Our target is the mitochondrial import receptor subunit tom-20, from leotiomyceta: MSQVAKGEALCADGSSNVDAALAFYKALKVYPQPKDLIAIYDRTVPKDVIEILAEMIALDSSLKLGSAASDAGMDSQNVE

Our starting antibody Fv, numbered sequentially along each chain: VH: QVQLKQSDAELVKPGASVKISCKASGYTSTFSITHWVKQKPEQGLDWIGYISQYSGVAKYNEKFKDKVTLTADKSSSTASMHLNSLTSEDSAVYFCKRLESEDEYWGQGTTLTVSS VL: DILMTQSHKFMSTSVGDRVSITCKASQDISDSVAWYQQKPGRSPKVLIYSASTRYTGVPDRFTGSGSGTDFTLTISNVQSEDLTDYFCQQGYSYPFTFGVGTKLELK

Folding the sequences together gives this model.
């Protein structure tokens, strides 16, 4: 939960989209229902940060997000 | 289902300050965000900024950073926008918009008239 | 800032027709476009998000398409209640920005 607030602060600051995405990613790794959190991020976080987060998710085989990430607009569908 | 109720229309003099409130009723998510939008008929829509109902973090459009202060009260599920040093350029309809995980809700709008 | 350009401020159509409203972004914004409808004296209502995803309860005659810089809202079988204002908005990066709108009116 504290990582969500950190991600929001880093988004607002605007100094590093990578650091914002990393904070959101860390929250996702420990959240009990990661698919629900992704749905929230998709509606509330700007797309340029979401694109970085989506790359972090795509590289992490420990996250089994499947269709939820695609439905929430995490753009793994555009990765070739 | 969430409903957003904004405070009533205001008629104010130049140089004054005003506070526009936006109260949510119904179920709201933990991580909801309130956006604020300014509408003038001939200039369209301007995004003012947002405030997180969860963290209290606010982000401002640079155009409004010296004009606007955003606050959020978790206990009353209310977001507020304070506008200072009002001029005729601030006359507009102001909307709050609340983003939830599955839905987007808009307040009814608050008309601000700054008489010269 | 990302400029969202709606090249036609007004468009004329007839009930039953098909009309397409366009929006162009000043840079690649992926699919991060929402389309809004606004009737006089009312708040905006979201129709489409993520360029092509129809919001729950929005009639099938509203279709969004495009990616990158060029986006289109298509209204098939135009109804009389559709003769109002339409705005695009990008959610790609701050500050979020809107097109100036396109007013759809009776031919």
């Amino acid at each position: 939960m504290s990582q969500v607030a950190k991600g929001e602060a880093l988004c607002a600051d605007g100094s590093s989209n990578v650091d914002a995405a990393l904070a959101f990613y860390k929250a996702l790794k420990v959240y009990p229902q990661p698919k629900d959190l992704i749905a929230i991020y998709d509606r509330t976080v700007p797309k340029d940060v979401i694109e970085i987060l989506a790359e972090m998710i795509a590289l992490d085989s420990s996250l089994k997000l499947g269709s939820a990430a695609s439905d929430a607009g995490m753009d793994s569908q555009n990765v070739e | 289902q969430v409903q957003l109720k904004q405070s009533d229309a205001e008629l104010v003099k130049p140089g004054a300050s005003v506070k526009i409130s936006c109260k949510a009723s119904g179920y709201t998510s933990t991580f909801s965000i309130t956006h604020w939008v300014k509408q003038k008929p001939e200039q369209g829509l301007d995004w003012i900024g947002y405030i997180s109902q969860y963290s209290g973090v606010a982000k401002y459009n640079e155009k409004f950073k010296d004009k606007v202060t955003l606050t959020a009260d978790k206990s009353s599920s209310t977001a507020s926008m304070h506008l200072n040093s009002l001029t005729s350029e601030d006359s507009a309809v102001y909307f709050c918009k609340r983003l939830e995980s599955e839905d987007e809700y808009w307040g009814q709008g608050t008309t601000l008239t700054v008489s010269s | 800032d990302i400029l969202m350009t709606q090249s036609h401020k007004f468009m004329s159509t007839s009930v039953g027709d098909r009309v397409s409203i366009t929006c162009k972004a000043s840079q690649d914004i992926s699919d991060s476009v929402a389309w809004y409808q606004q009737k006089p004296g009312r708040s905006p209502k979201v129709l489409i998000y993520s360029a092509s995803t129809r919001y729950t309860g929005v009639p099938d005659r509203f279709t969004g398409s495009g990616s990158g810089t060029d986006f289109t809202l298509t209204i098939s079988n135009v109804q009389s209640e559709d003769l109002t204002d339409y705005f695009c908005q990008q959610g790609y990066s701050y500050p979020f920005t809107f097109g100036v709108g396109t007013k759809l009116e009776l031919k």

Nothing here is measured; every structure and effect on binding is a model's prediction.

## Candidate 1

We begin with light Y94I, replacing a tyrosine that rests on target P46. When you put it into the binder, predicted affinity falls, so we keep the starting design as our baseline. The model cannot place the mutant reliably; perhaps isoleucine covers proline less well than a flat ring does.

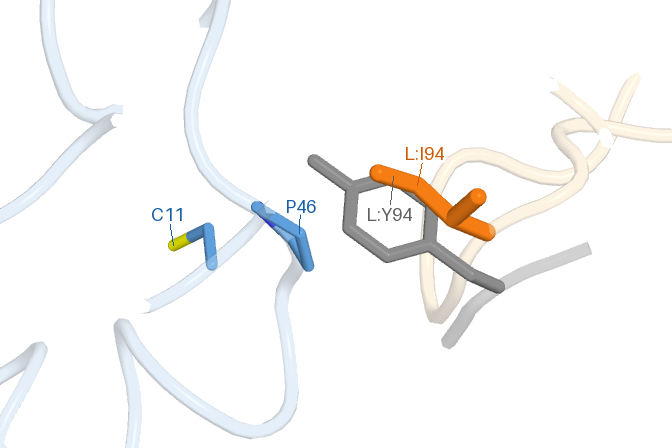
Light Y94I beside target C11 and P46, with the old side chain gray, the new one orange and target residues blue. Only one of the repeated predictions is pictured each time, with dashes for its possible hydrogen bonds; the text counts only contacts that most of the models share.

## Candidate 2

Heavy S101G removes a CDR-H3 side chain that grazes target A39, I40 and R43. The sequence containing it is predicted to bind more tightly, and becomes the baseline.

Glycine itself only skims the target. Elsewhere, heavy I33 gains target I40 and heavy H35 hydrogen-bonds to target T44, while heavy Y54, heavy L99 and light S32 lose some packing. A more flexible loop may let the interface resettle.

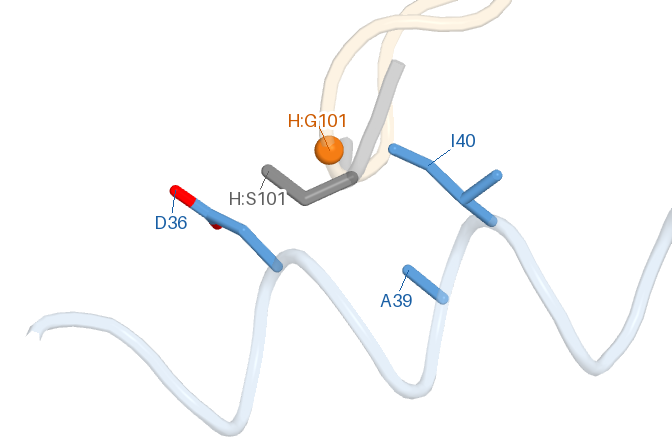
Heavy S101G near target D36, A39 and I40, with the old binder laid onto the new pose.

## Candidate 3

Now take heavy H35R/S55G/A58G. The histidine hydrogen-bonds to target T44, the serine touches target A5 and bonds to E8, and the alanine brushes target A12. Under these mutations, predicted binding is far worse. No dependable pose emerges. Arginine may crowd the site, or the serine's hydroxyl may be missed; we cannot separate the effects.

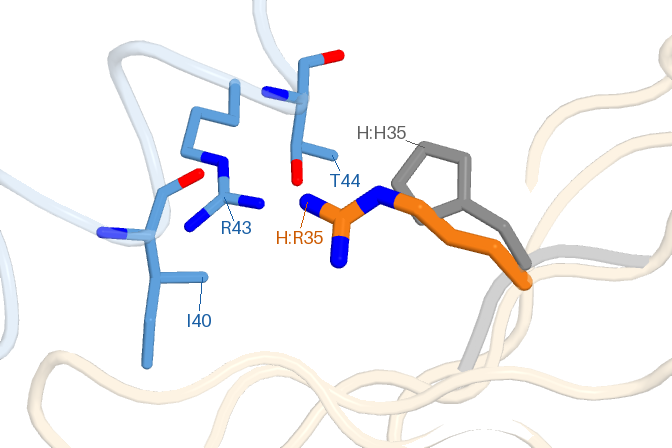
Heavy H35R, laid onto the earlier pose, near target I40, R43 and T44.

## Candidate 4

Heavy S52M replaces a CDR-H2 serine that hydrogen-bonds to target E8. Honestly, this mutant looks like a big step backward in the model. Its placement is uncertain, but methionine is bulkier and has no hydroxyl to offer the carboxylate.

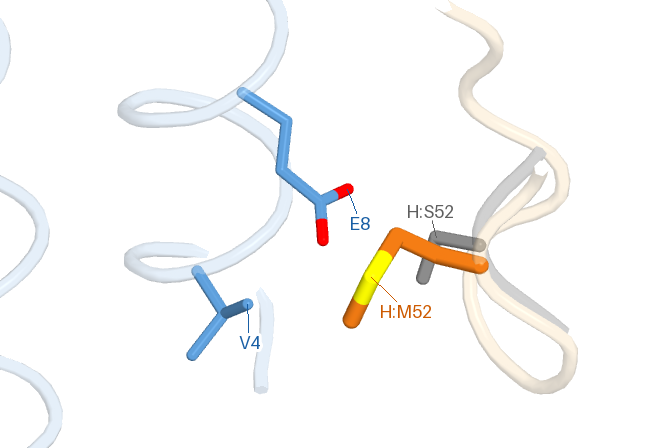
Heavy S52M near target V4 and E8.

## Candidate 5

Heavy S52G strips the side chain from that same partner of target E8. When you put it in, predicted affinity falls sharply, with no convincing pose. Since larger and smaller replacements both fail, the hydroxyl is probably what matters.

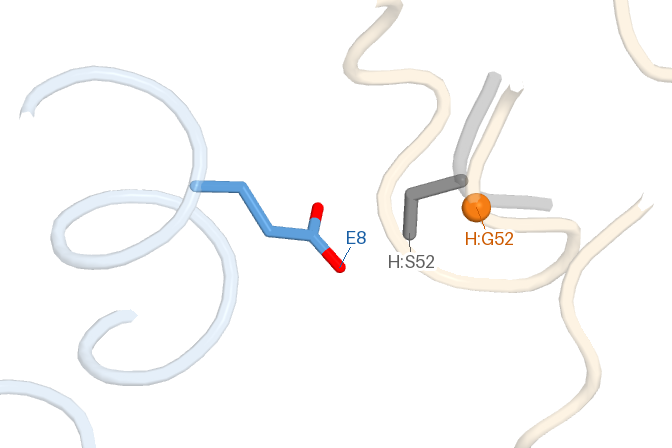
Heavy S52G beside target E8.

## Candidate 6

Heavy H35Q changes the CDR-H1 histidine that packs against and hydrogen-bonds to target T44. This sequence is predicted to bind far more loosely. We get no trustworthy complex. Glutamine can hydrogen-bond too, so the ring's particular shape may count.

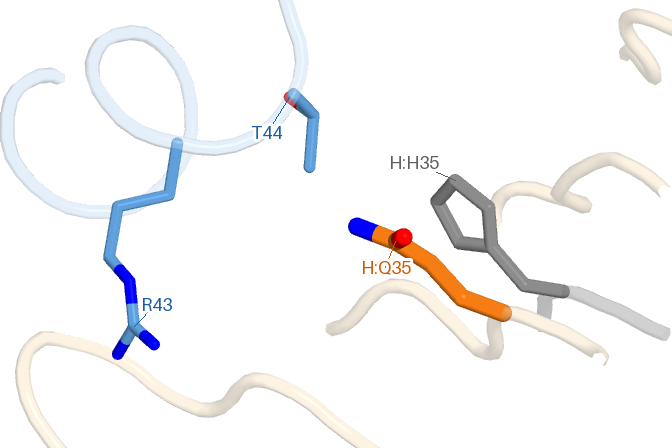
Heavy H35Q near target R43 and T44.

## Candidate 7

Next is heavy F31Y/Q53M/G101A. The phenylalanine nestles among target V4, E8, L37, I40 and Y41, the glutamine has no lasting contact, and the glycine skims target D36, A39 and I40. Under this trio, modelled binding is worse.

The tyrosine adds a hydrogen bond to target E8 but loses Y41. The alanine meets target D36, while heavy E102 loses target A39. Burying a hydroxyl or stiffening the loop might cost more than the new contacts return.

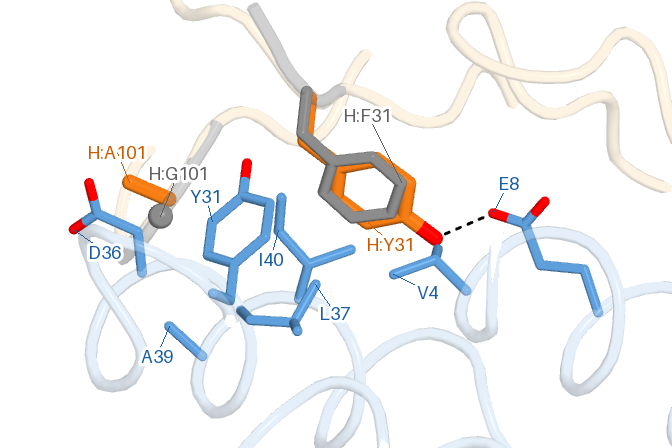
Heavy F31Y/G101A with target V4, E8, Y31, D36, L37, A39 and I40.

## Candidate 8

Heavy E104Q neutralizes the CDR-H3 glutamate that forms a salt bridge with target R43. Honestly, the prediction looks like a major setback. The model finds no secure pose. Glutamine is nearly the same size, which points to the charge as the important feature.

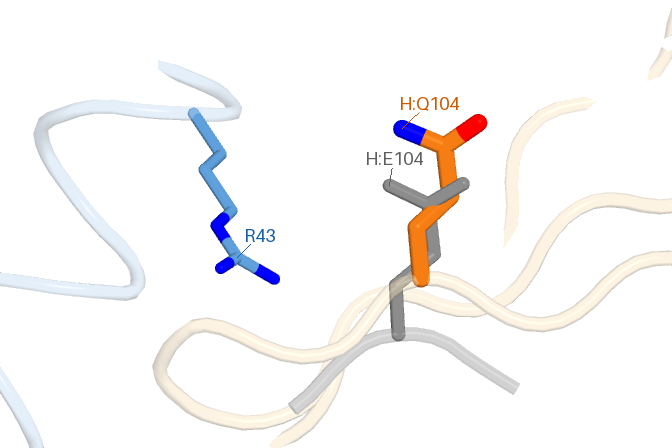
Heavy E104Q beside target R43.

## Candidate 9

Here heavy K59S joins light S30Y/Y92F. The lysine hydrogen-bonds to the backbone of target A12. The serine grazes target K47, which the tyrosine holds through packing and a backbone hydrogen bond. When you put these in, computed affinity drops steeply. Without a reliable structure, the lysine's bond is just one suspect.

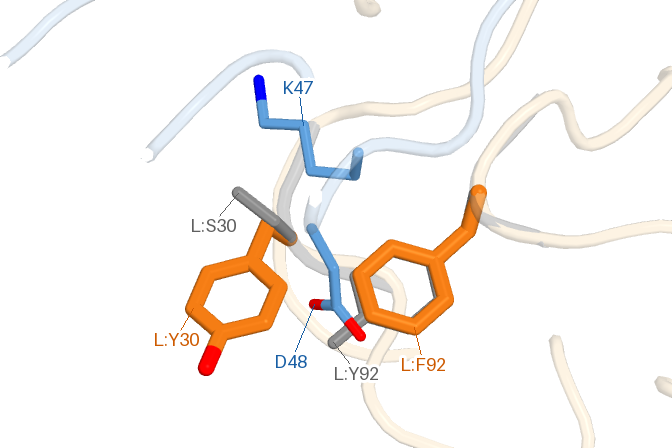
Light S30Y/Y92F, laid onto the earlier pose, near target K47 and D48.

## Candidate 10

Consider heavy I33S/K59F with light Y94I. The isoleucine lies against target I40 and T44, and the lysine holds target A12. The tyrosine covers target C11 and P46 and bonds to the T44 backbone. This sequence is expected to bind much more loosely, and its pose is unresolved. Light Y94I hurts on its own in the starting design, and the other mutations may compound that.

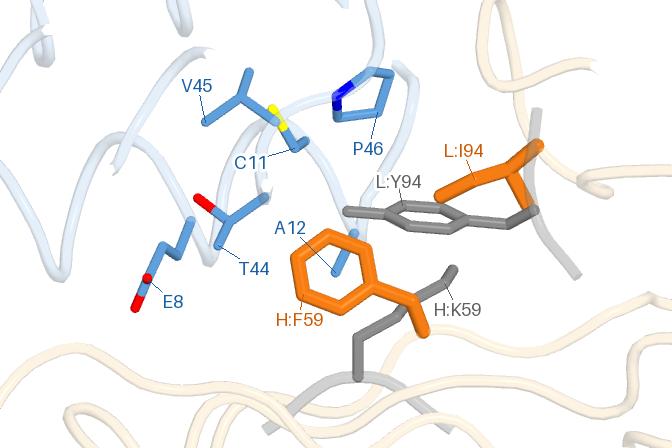
Heavy K59F and light Y94I with target E8, C11, A12, T44, V45 and P46.

## Candidate 11

Our baseline, still carrying only heavy S101G, now receives heavy S32A/I33Y and light S93K. Heavy S32 brushes target I40, heavy I33 packs against target I40 and T44, and light S93 grazes target P46. Under these mutations, predicted binding is far better, and all three enter the baseline.

The tyrosine keeps the isoleucine's partners and also reaches target E8, packing and hydrogen-bonding there. Heavy Y54 gains target S2 and A5, and heavy L99 takes over at target T44 from heavy H35 and Y50. The new alanine and lysine make little contact, so the tyrosine is a plausible contributor, though no candidate isolates it.

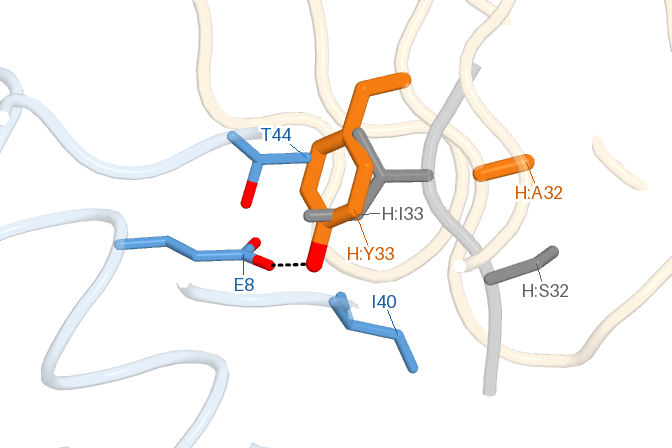
Heavy S32A/I33Y with target E8, I40 and T44.

## Candidate 12

Heavy E102D comes with light S30V/Y94L. The glutamate touches target A39 and bonds through its backbone to target R43. The serine now leans on target K47, and the tyrosine on target C11 and P46. Honestly, this mutant looks like a large step backward in the model.

Valine and leucine keep those partners, but the shorter aspartate loses target A39. Heavy Y54 and K59 also lose their hydrogen bonds to target S2 and A12. That suggests a shift across the interface, which we cannot pin on one mutation.

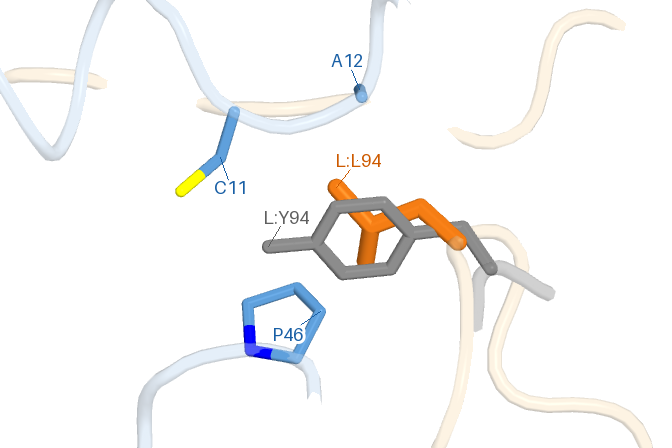
Light Y94L near target C11, A12 and P46.

## Candidate 13

Now we have heavy S52R with light G91S/F96L. The serine bonds to target E8, the glycine pairs backbone to backbone with target K47, and the phenylalanine rests on target P46. When you put these in, predicted affinity plunges, and no clear pose remains. Losing the serine's hydroxyl could be enough, so we learn little about the light mutations.

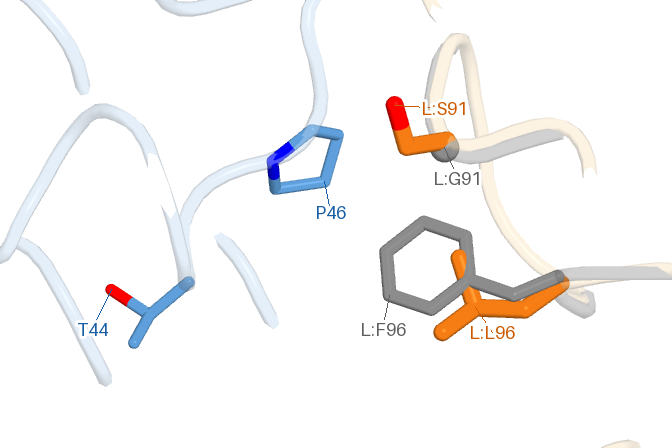
Light G91S/F96L, laid onto the earlier pose, near target T44 and P46.

## Candidate 14

Heavy Y50F/V57G arrives with light S30G. The tyrosine lightly contacts target E8 and A12, the valine sits against target E8 and A9, and the serine against target K47. This sequence is predicted to bind far more loosely. There are no dependable contacts to explain why, though the glycines may sacrifice packing and loosen their loops.

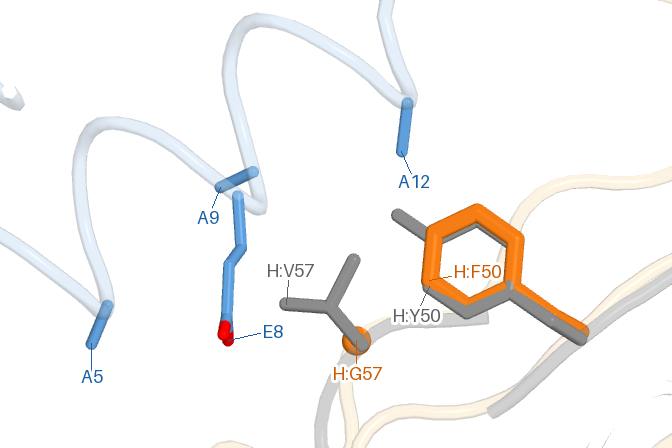
Heavy Y50F/V57G with target A5, E8, A9 and A12.

## Candidate 15

Light Y94Q puts a flexible amide in place of the ring covering target C11 and P46. Under this mutation, computed binding is far worse, with no settled pose. Every candidate that replaces this tyrosine loses ground, which suggests the patch prefers a broad aromatic face.

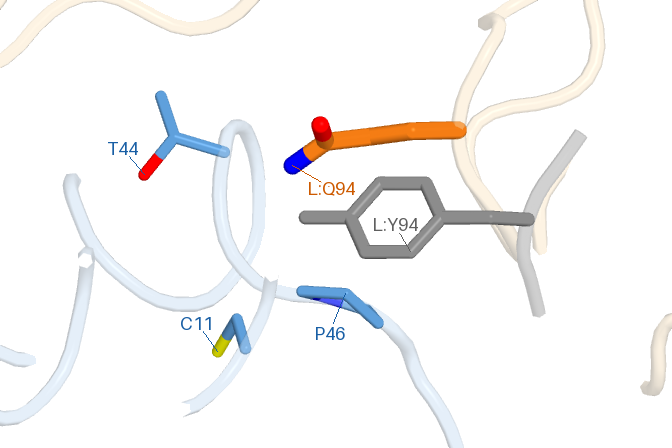
Light Y94Q near target C11, T44 and P46.

## What this target wants

The best design overall is candidate 11, carrying heavy S32A/I33Y/S101G and light S93K, and predicted to bind far better than the start: VH: QVQLKQSDAELVKPGASVKISCKASGYTSTFAYTHWVKQKPEQGLDWIGYISQYSGVAKYNEKFKDKVTLTADKSSSTASMHLNSLTSEDSAVYFCKRLEGEDEYWGQGTTLTVSS VL: DILMTQSHKFMSTSVGDRVSITCKASQDISDSVAWYQQKPGRSPKVLIYSASTRYTGVPDRFTGSGSGTDFTLTISNVQSEDLTDYFCQQGYKYPFTFGVGTKLELK

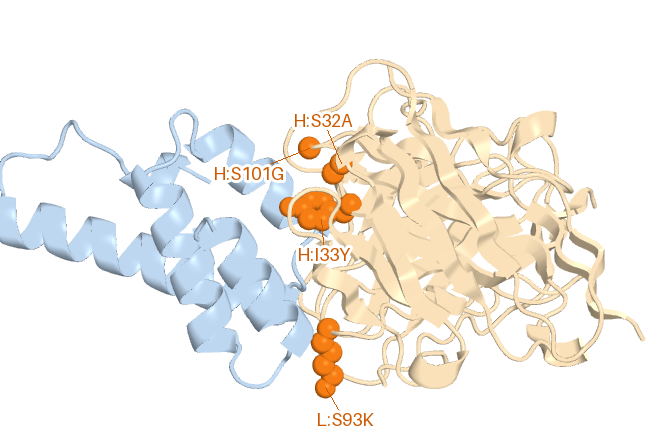
The final complex, with the target pale blue, the binder pale orange and the mutated side chains as orange spheres.

So what do the predictions favor? First, they favor surrounding target E8 with hydroxyls, from heavy Y33, S52 and S55. Heavy S52 is the clearest case, tolerating neither methionine nor glycine.

Second, they favor rings on the nonpolar patches: heavy F31 against target V4, Y31, L37 and I40, heavy Y33 across target I40 and T44, and light Y94 and F96 over target P46.

Third, they favor acids opposite the target's basic residues. Heavy E104 pairs with target R43, and light D31, though never varied, pairs with target K47, whose backbone is held by light G91 and Y92. Within CDR-H3, they prefer glycine to serine at heavy position 101.

The predictions argue against neutralizing heavy E104, removing the ring of light Y94, or swapping heavy H35 for glutamine, at least while it contacts target T44. And they caution against trusting an added hydrogen bond alone: the candidates carrying heavy F31Y and heavy I33Y both gain one to target E8, yet their predicted binding moves in opposite directions.